Supplementary Note: Sequence variants of a nanobody against dephospho-CoA kinase

Target, dephospho-CoA kinase from Bacteroidota (possibly one domain of it): MMKVGITGGIGSGKSTVCRLFARLGVAVYDSDAGAKRLMTEDAELRRRITDRFGAEAYADGTLNRTYLAGRVFSEAQALADLNAIVHPAVRADFAAWAEQQEGDYVILESALLFDAGFDACVDRTVAVLAPEALRIERTCRRDGRTPGEVRLRIAAQTDDDTLSAKADYTLVNILESDLEPAVAELHRIFSHEAHEH

Starting nanobody, numbered sequentially along the chain: QVQLQESGGGLVQAGGSLRLSCAASGSVFSKFATGWYRQAPGKQRELVAVIYGGKTAYADSVKGRFTISRDNAKNTVYLQMDSLRPEDTAVYYCNAELHGYLEADYWGQGTQVTVSS

In silico complex, binder last:
């Protein structure tokens, strides 16, 4: 099964692009949703988290996020240790999930595709970009933050030039109607490459 | 218990300087987006400076006068405030955010900065 990773910064519209691929029948795995689900539902992952962080990591069968966040904040190694437990489980879950899918290829959706090393799990990568003004507008509408705050958060992220240099493909998200033909073209490319092995 | 502890506030004449510190007990600031917010009486809290992954950004009202920096060895983030103006008078808050599947957001108690004419 061929695998394609899709990433994008705050307000770029990564999820919009993934929905367009889903409308073409492509299965999409959301890496953050997968991580949250596995930490809650996977017995082996729960055991490993409990072994490292204690039984307090879970309250009444649910993940105690406040406790884990406090440990991550207070211990220099805690975030690295938690990621070392969670990220391999997500990679394995994605791989197993991908083998159950029909079609030519699947998508891994990750905002931290490169930073978390999930690009190593895929055959091709796509960066979703957007003009700063649109990213600000979308983020303000979605989150209720001020334009000034959003601008500063965007400026502190990996810039578009860096993402473009790392990714195999880029999509610029200005209007959804302009995106549809671009997504259809990538769909043709990936479907063709999937048949080449 | 984990806390963000601001210090370095106080009263200063216009044109003066202050250095704010935000100390964290045992945290790793390199993995957090850390910033300084300020809130003047009757106004909304505003983000004035942020540091994440070695990159910094500043609000236009403070650019060129304020500098955010981080000392990972000391688990401390600083705000150097130069050429202070009366309109910089506010309570300044340190903030640290962790994004991703865990998501965390921490705030200090605030430190008062008062700039007299």
């Amino acid at each position: 099964m061929m695998k394609v990773g899709i990433t994008g910064g705050i307000g770029s519209g990564k999820s919009t692009v993934c929905r367009l691929f889903a409308r073409l029948g492509v299965a999409v795995y959301d890496s953050d949703a997968g991580a949250k689900r596995l930490m809650t539902e996977d017995a082996e992952l729960r055991r490993r988290i409990t072994d490292r962080f204690g039984a307090e990591a879970y309250a009444d069968g649910t993940l105690n996020r406040t406790y884990l966040a406090g440990r991550v904040f207070s211990e220099a190694q805690a975030l690295a240790d938690l990621n070392a437990i969670v990220h391999p489980a997500v990679r394995a879950d994605f791989a197993a999930w991908a083998e159950q899918q029909e079609g030519d290829y699947v998508i891994l959706e990750s905002a931290l595709l490169f930073d978390a090393g999930f690009d190593a799990c895929v055959d091709r990568t796509v960066a979703v970009l957007a003009p700063e003004a649109l990213r600000i507008e979308r983020t303000c509408r979605r989150d209720g933050r001020t334009p000034g705050e959003v601008r500063l958060r965007i400026a502190a992220q990996t810039d578009d030039d860096t993402l473009s240099a790392k990714a195999d493909y880029t999509l610029v998200n200005i209007l959804e109607s302009d995106l549809e033909p671009a997504v259809a073209e990538l769909h043709r490319i990936f479907s063709h490459e999937a048949h080449e092995h | 218990q984990v806390q963000l502890q601001e210090s370095g506030g106080g009263l200063v004449q216009a044109g003066g300087s202050l250095r704010l510190s935000c100390a964290a007990s045992g945290s790793v600031f390199s993995k957090f987006a850390t910033g300084w917010y300020r809130q003047a009486p009757g106004k909304q809290r505003e983000l004035v400076a942020v540091i994440y992954g070695g990159k910094t950004a500043y609000a236009d009202s403070v650019k060129g006068r304020f500098t955010i920096s981080r000392d990972n060895a000391k688990n401390t983030v600083y705000l150097q405030m130069d050429s202070l103006r009366p309109e910089d008078t506010a309570v300044y808050y340190c903030n640290a955010e962790l994004h991703g599947y865990l998501e965390a957001d921490y705030w200090g108690q605030g430190t008062q900065v008062t700039v007299s004419s």

All structures and binding effects described here are computed, not measured.

1. The first variant is built on the starting nanobody, which serves as the parent sequence. K31→D together with K55→R is predicted to leave the binder a stronger binder. Position 31, in the first CDR loop, packs on target L79 as lysine and still does so as aspartate. Position 55, in the second CDR loop, changes more: the lysine packs on target A156 and its side chain hydrogen-bonds to the backbone of Q157, whereas the arginine packs on both residues without that hydrogen bond. The longer arginine may cover this edge better, but the contacts do not settle which edit helps. Both are carried forward.

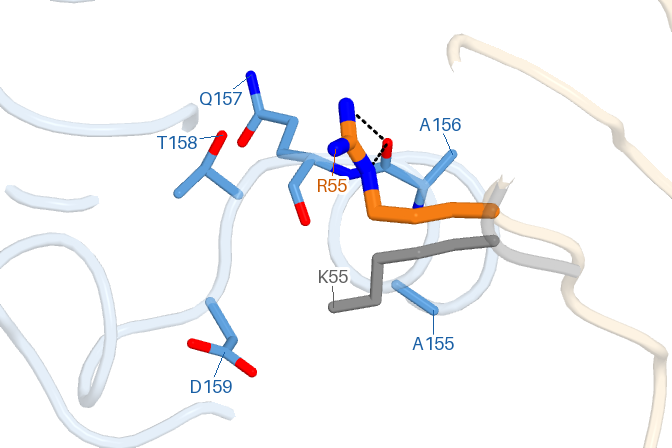
Close-up of K55→R, with the old side chain in gray, the new one in orange and target residues A155, A156, Q157, T158 and D159 in blue. These views use one predicted model apiece and draw its polar contacts as dashes; a bond that most other predictions lack is treated as absent in the text.

2. If V28→L and Y101→F are applied to the binder together, binding is predicted to go down. Residue 28, in the first CDR loop, keeps its backbone pairing with target F73 and its packing on A76, but loses contact with E75. Y101, in the third CDR loop, packs among target A35, M39, L82 and V86 and hydrogen-bonds to N83. Phenylalanine keeps the packing and adds K36, but has no hydroxyl with which to bond N83. That missing polar contact is a plausible cause, though the pair does not separate the two edits. The parent sequence stands.

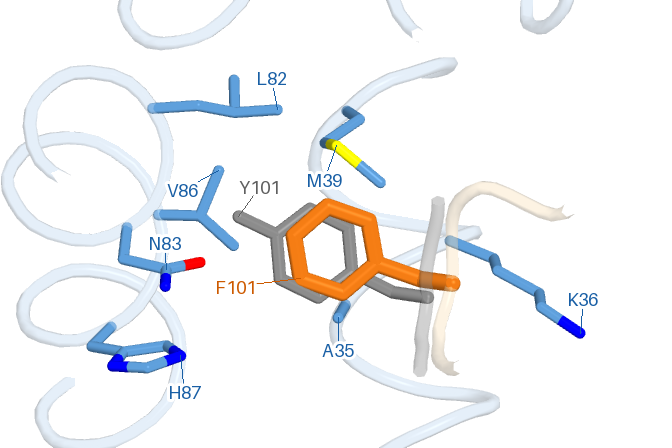
Close-up of Y101→F, with target residues A35, K36, M39, L82, N83, V86 and H87.

3. With S27→A, the binder is predicted to hold the target more firmly. Residue 27 lies in the first CDR loop against target F73, and it packs on that ring both as serine and as alanine. Alanine removes a hydroxyl that has no listed partner on the target, and a small apolar side chain probably suits the phenylalanine better. Elsewhere, the side chain of binder Y106 gains a hydrogen bond to the backbone of target A69. A27 joins the parent sequence.

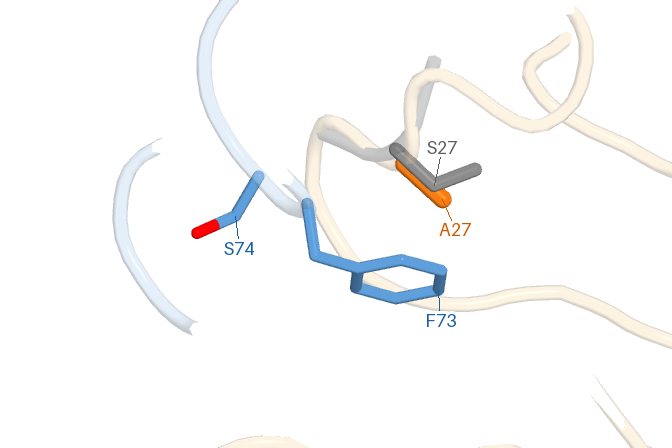
Close-up of S27→A, with target residues F73 and S74.

4. A59→G together with Y101→F is predicted to leave the binder a much weaker binder. A59, at the end of the second CDR loop, makes only marginal contact with target R151 and L152, and glycine makes none that lasts. At 101, phenylalanine loses the hydrogen bond to target N83 and keeps only M39 from the old packing, with K36 added. Binder E103 also loses its salt bridge with K36. Loss of the tyrosine's polar contact and much of its packing likely contributes, but the share due to A59→G is not isolated. Neither edit is kept.

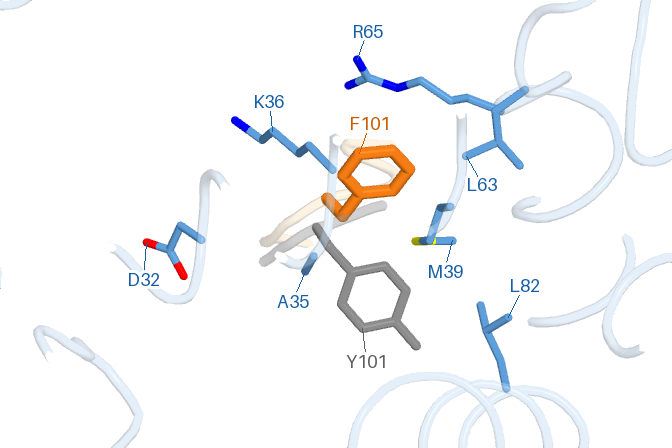
Close-up of Y101→F in the variant that also carries A59→G, with target residues D32, A35, K36, M39, L63, R65 and L82.

5. If F32→M and Y101→Q are applied together, binding is predicted to go down sharply. F32, in the first CDR loop, packs on target V72 and F73; methionine keeps only F73. Q101 still packs on A35 and M39, but loses L82, V86 and the hydrogen bond to N83, while its backbone bonds to R65. The salt bridge between binder E103 and target K36 disappears as well. Glutamine is polar and lacks an aromatic ring, so it is probably a poor match for this largely greasy pocket, although the methionine may share the blame. The parent sequence is unchanged.

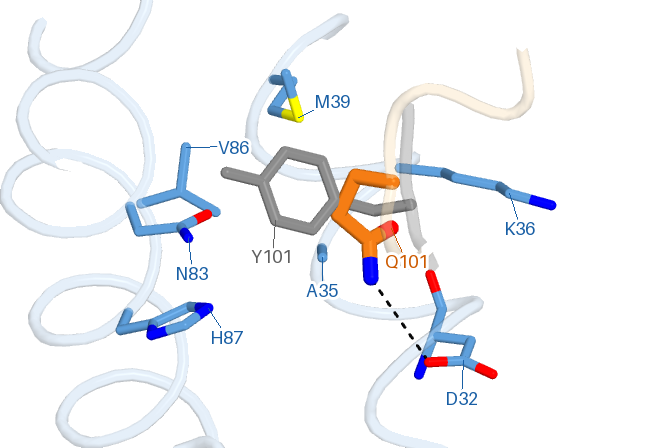
Close-up of Y101→Q, with target residues D32, A35, K36, M39, N83, V86 and H87.

6. With Y101→F as the only edit, the binder is predicted to hold the target less firmly. This variant isolates the loss of one hydroxyl. The ring still packs on target M39, L82 and V86, with K36 in place of A35, and the backbone of residue 101 gains a hydrogen bond to R65. The side-chain bond to N83 is gone, which is the likeliest reason for the loss. Neighboring L102 also shifts, leaving target A69 and V72 for L82. Tyrosine stays at 101.

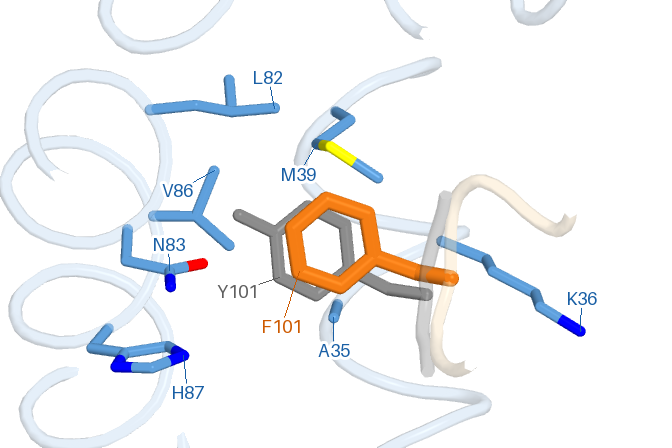
Close-up of Y101→F made alone, with target residues A35, K36, M39, L82, N83, V86 and H87.

7. A33→E together with A57→P is predicted to leave the binder a stronger binder. A33, at the end of the first CDR loop, has no steady contact with the target, whereas glutamate forms a salt bridge with target R153. In the second CDR loop, A57 packs on L152 and A155; proline keeps both and adds A156. A new pairing of opposite charges and a larger apolar surface could each help, but the two edits are not tested apart. Both enter the parent sequence.

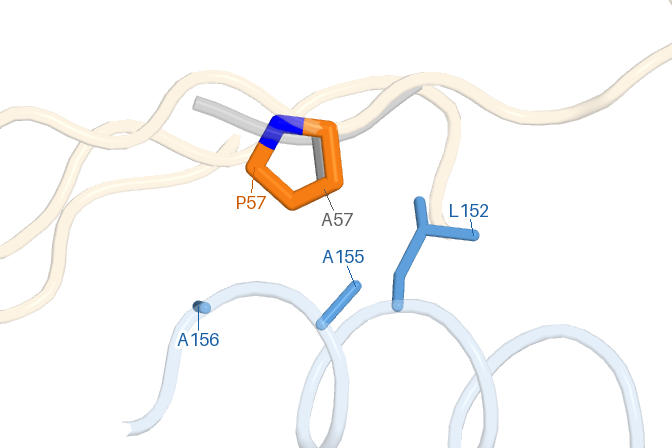
Close-up of A57→P, with target residues L152, A155 and A156.

8. If D31→G is applied to the binder, binding is predicted to stay flat. Aspartate at 31 packs on target L79, while glycine, having no side chain, hardly reaches it. Framework residue A24 also loses its packing on target F73. That so little follows suggests that the contact with L79 contributes little. Aspartate is retained.

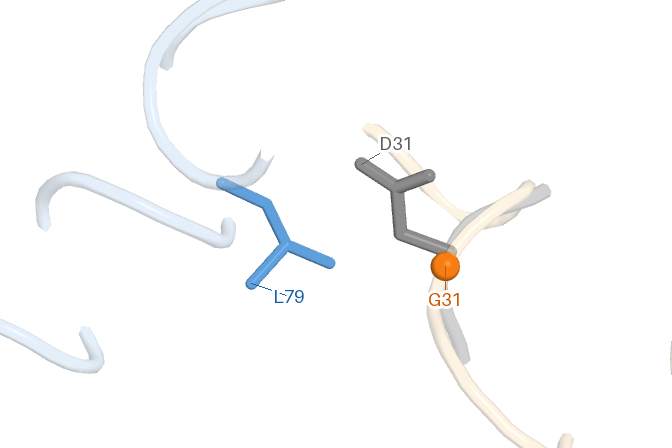
Close-up of D31→G, with target residue L79.

9. With F29→L, the binder is predicted to hold the target just as firmly. F29, in the first CDR loop, packs on target F73, and leucine does the same. Around it, the backbone pairing with F73 passes from binder V28 to A27, G26 pairs with A76, and F32 lets go of V72. Leucine is apolar too, which may be all this position requires. The parent sequence keeps phenylalanine.

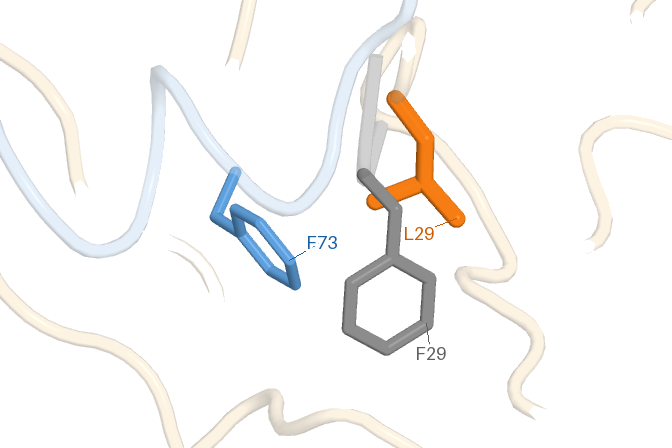
Close-up of F29→L, with target residue F73.

10. A27→M together with F32→L is predicted to leave the binder a weaker binder. Both new side chains still pack on target F73, but leucine at 32 gives up V72. Three other binder residues, L4, A24 and F29, lose their packing on F73. The bulkier methionine may disturb this crowded cluster, and leucine lacks the ring of phenylalanine; the pair cannot tell these effects apart. Neither edit is adopted.

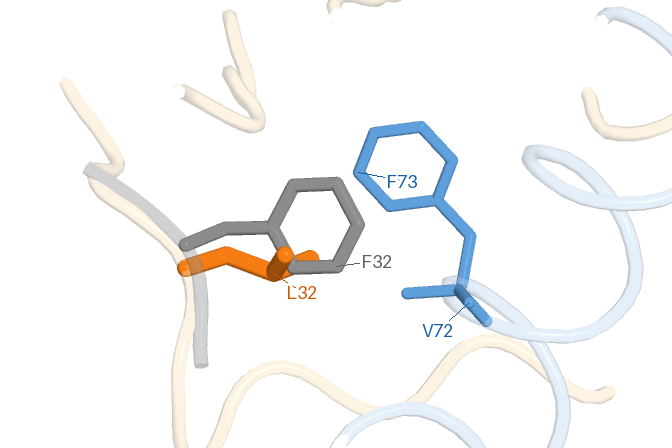
Close-up of F32→L, with target residues V72 and F73.

11. If G26→S is applied to the binder, binding is predicted to stay flat. G26, at the start of the first CDR loop, only grazes target F73, S74 and E75. The serine packs on S74, and its side chain hydrogen-bonds to the backbone there, while A24 loses its contact with F73. The new polar contact may simply be offset by that loss. Glycine remains.

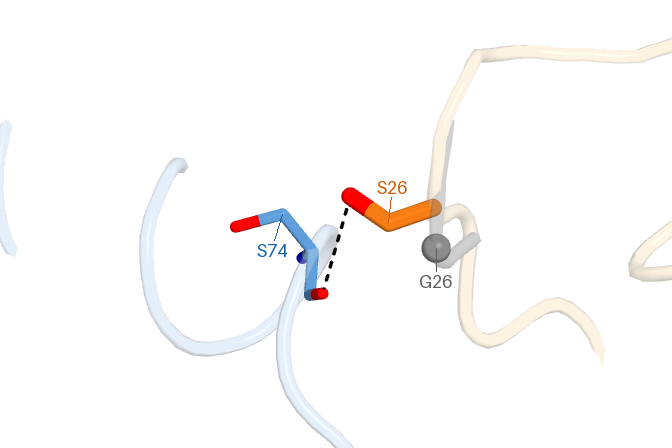
Close-up of G26→S, with target residue S74.

12. With F29→L and Y58→L together, the binder is predicted to hold the target just as firmly. Leucine at 29 again packs on target F73, as the phenylalanine does. Residue 58, in the second CDR loop, makes only slight contact with target L152 as either tyrosine or leucine, so there is probably little there to lose. Framework V2 drops its packing on F73, without a predicted cost. The parent sequence is unchanged.

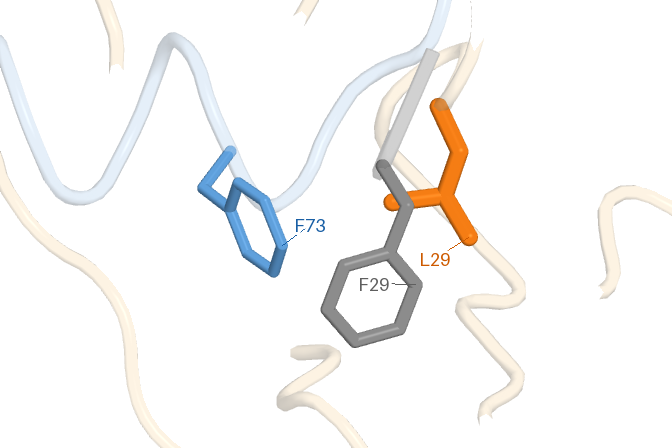
Close-up of F29→L in the variant that also carries Y58→L, with target residue F73.

13. F32→Y together with Y52→R is predicted to leave the binder an equally good binder. Tyrosine at 32 keeps its packing on target F73 and adds a side-chain hydrogen bond to that residue's backbone, but loses V72. At 52, in the second CDR loop, tyrosine and arginine both pack on target A156. The aromatic ring kept at 32 may explain why little changes. Neither edit is carried forward.

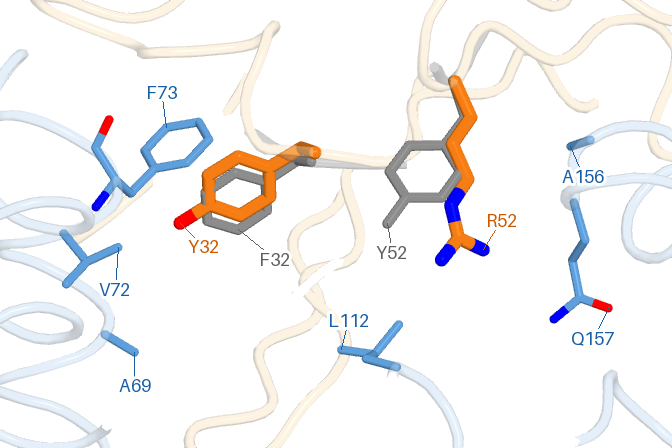
Close-up of F32→Y and Y52→R, with target residues A69, V72, F73, L112, A156 and Q157.

14. If F32→Y is applied alone, binding is again predicted to stay flat. The contacts at 32 change as before: packing on target V72 is exchanged for a side-chain hydrogen bond to the backbone of F73, and the ring stays on F73. The gain and the loss appear to balance. Phenylalanine stays.

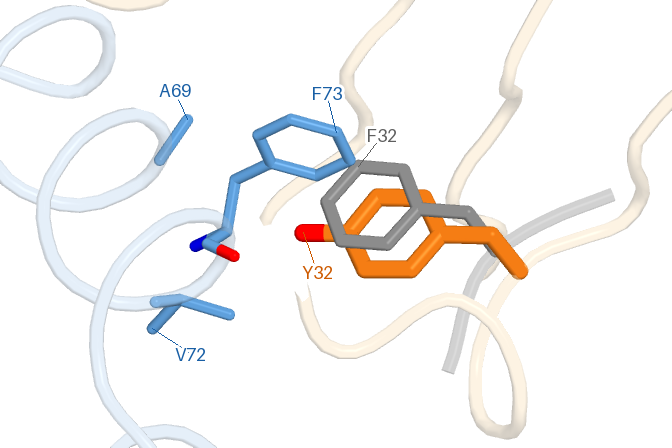
Close-up of F32→Y made alone, with target residues A69, V72 and F73.

15. With L102→Y, the binder is predicted to hold the target just as firmly. L102, in the third CDR loop, packs on target R65, L68, A69 and V72. The tyrosine keeps L68 and A69 and reaches M39, L63 and L82 instead of the others. Its neighbor Y101 loses L82 and the hydrogen bond to N83, a loss that the larger ring's new packing may offset. The parent sequence keeps leucine.

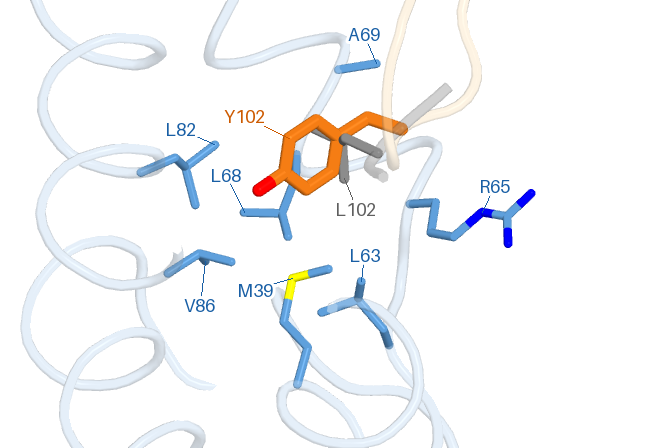
Close-up of L102→Y, with target residues M39, L63, R65, L68, A69, L82 and V86.

16. N95→S together with Y106→H is predicted to leave the binder an equally good binder. Both positions are in the third CDR loop. N95 makes only passing contact with target R153, and serine makes none that is steady. Y106 packs on A69 and F73, and its side chain hydrogen-bonds to the backbone of A69 and G70; histidine keeps the packing but not the bonds. The retained packing, also through an aromatic ring, may be what counts. Neither edit is kept.

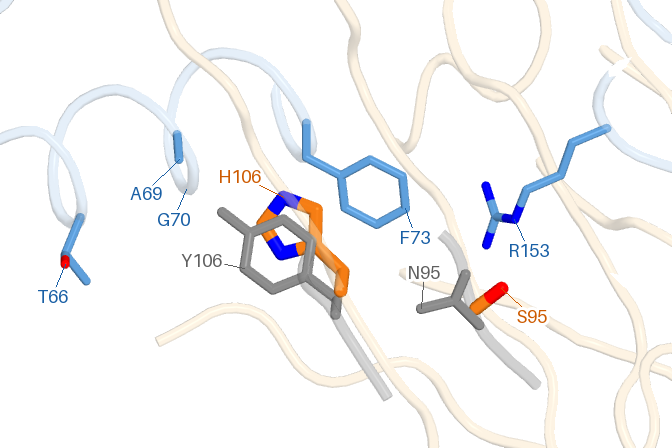
Close-up of Y106→H and N95→S, with target residues T66, A69, G70, F73 and R153.

17. If F32→I and Y101→W are applied together, binding is predicted to go down. Isoleucine at 32 packs on target F73 but not V72. Tryptophan at 101 holds A35, M39 and V86 and adds H87, yet loses L82 and the hydrogen bond to N83. An aromatic ring alone therefore seems insufficient at 101, though the change at 32 may also contribute. The parent sequence stands.

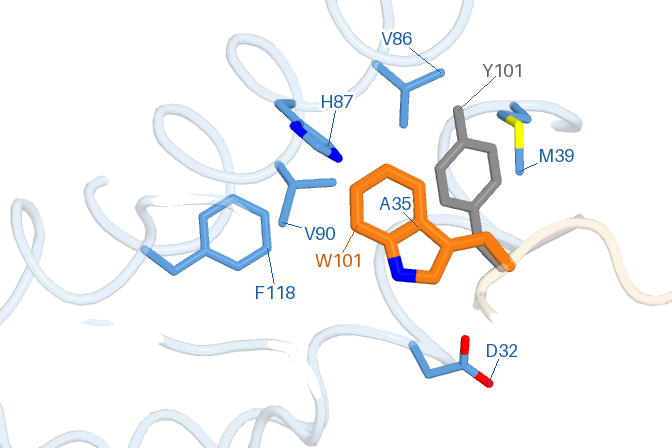
Close-up of Y101→W, with target residues D32, A35, M39, V86, H87, V90 and F118.

The best design overall is the parent sequence left by the seventh variant, with S27→A, K31→D, A33→E, K55→R and A57→P. It is predicted to bind far more strongly than the starting nanobody.

Final nanobody: QVQLQESGGGLVQAGGSLRLSCAASGAVFSDFETGWYRQAPGKQRELVAVIYGGRTPYADSVKGRFTISRDNAKNTVYLQMDSLRPEDTAVYYCNAELHGYLEADYWGQGTQVTVSS

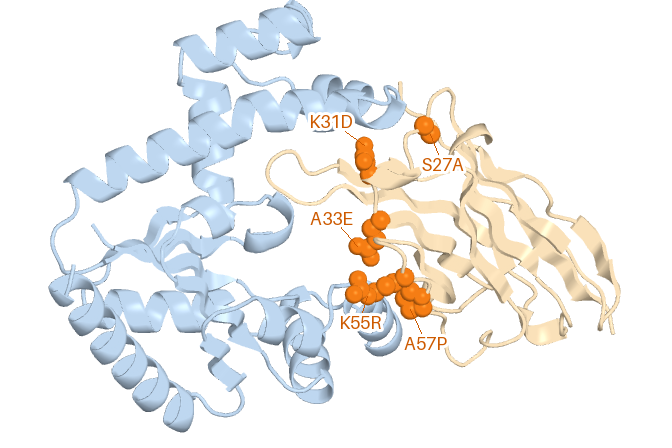
The whole final complex, with the target in pale blue, the binder in pale orange and the side chains that differ from the start as orange spheres.

What this target wants from a binder, as far as the predictions show, is first a tyrosine at 101. Its ring packs among target A35, M39, L82 and V86 while its hydroxyl reaches N83. Phenylalanine alone weakens predicted binding, and the variants with glutamine or tryptophan also fare worse, though those carry a second edit. The N83 bond is not indispensable, since the L102→Y variant loses it and holds even.

Target F73 is the other center, and it favors apolar neighbors: a small one at 27, and phenylalanine or leucine at 29. At 32, phenylalanine and tyrosine do equally well, while methionine, leucine and isoleucine appear only in weaker pairs, so avoiding them is a cautious preference. Position 106 tolerates histidine in place of tyrosine, at least alongside N95→S.

Near target R153, an acidic residue at 33 is favored, and proline at 57 and arginine at 55 suit the stretch from L152 to Q157, although each of these arrived with a partner edit. Positions 26, 31 and 58 appear permissive for the few changes tried.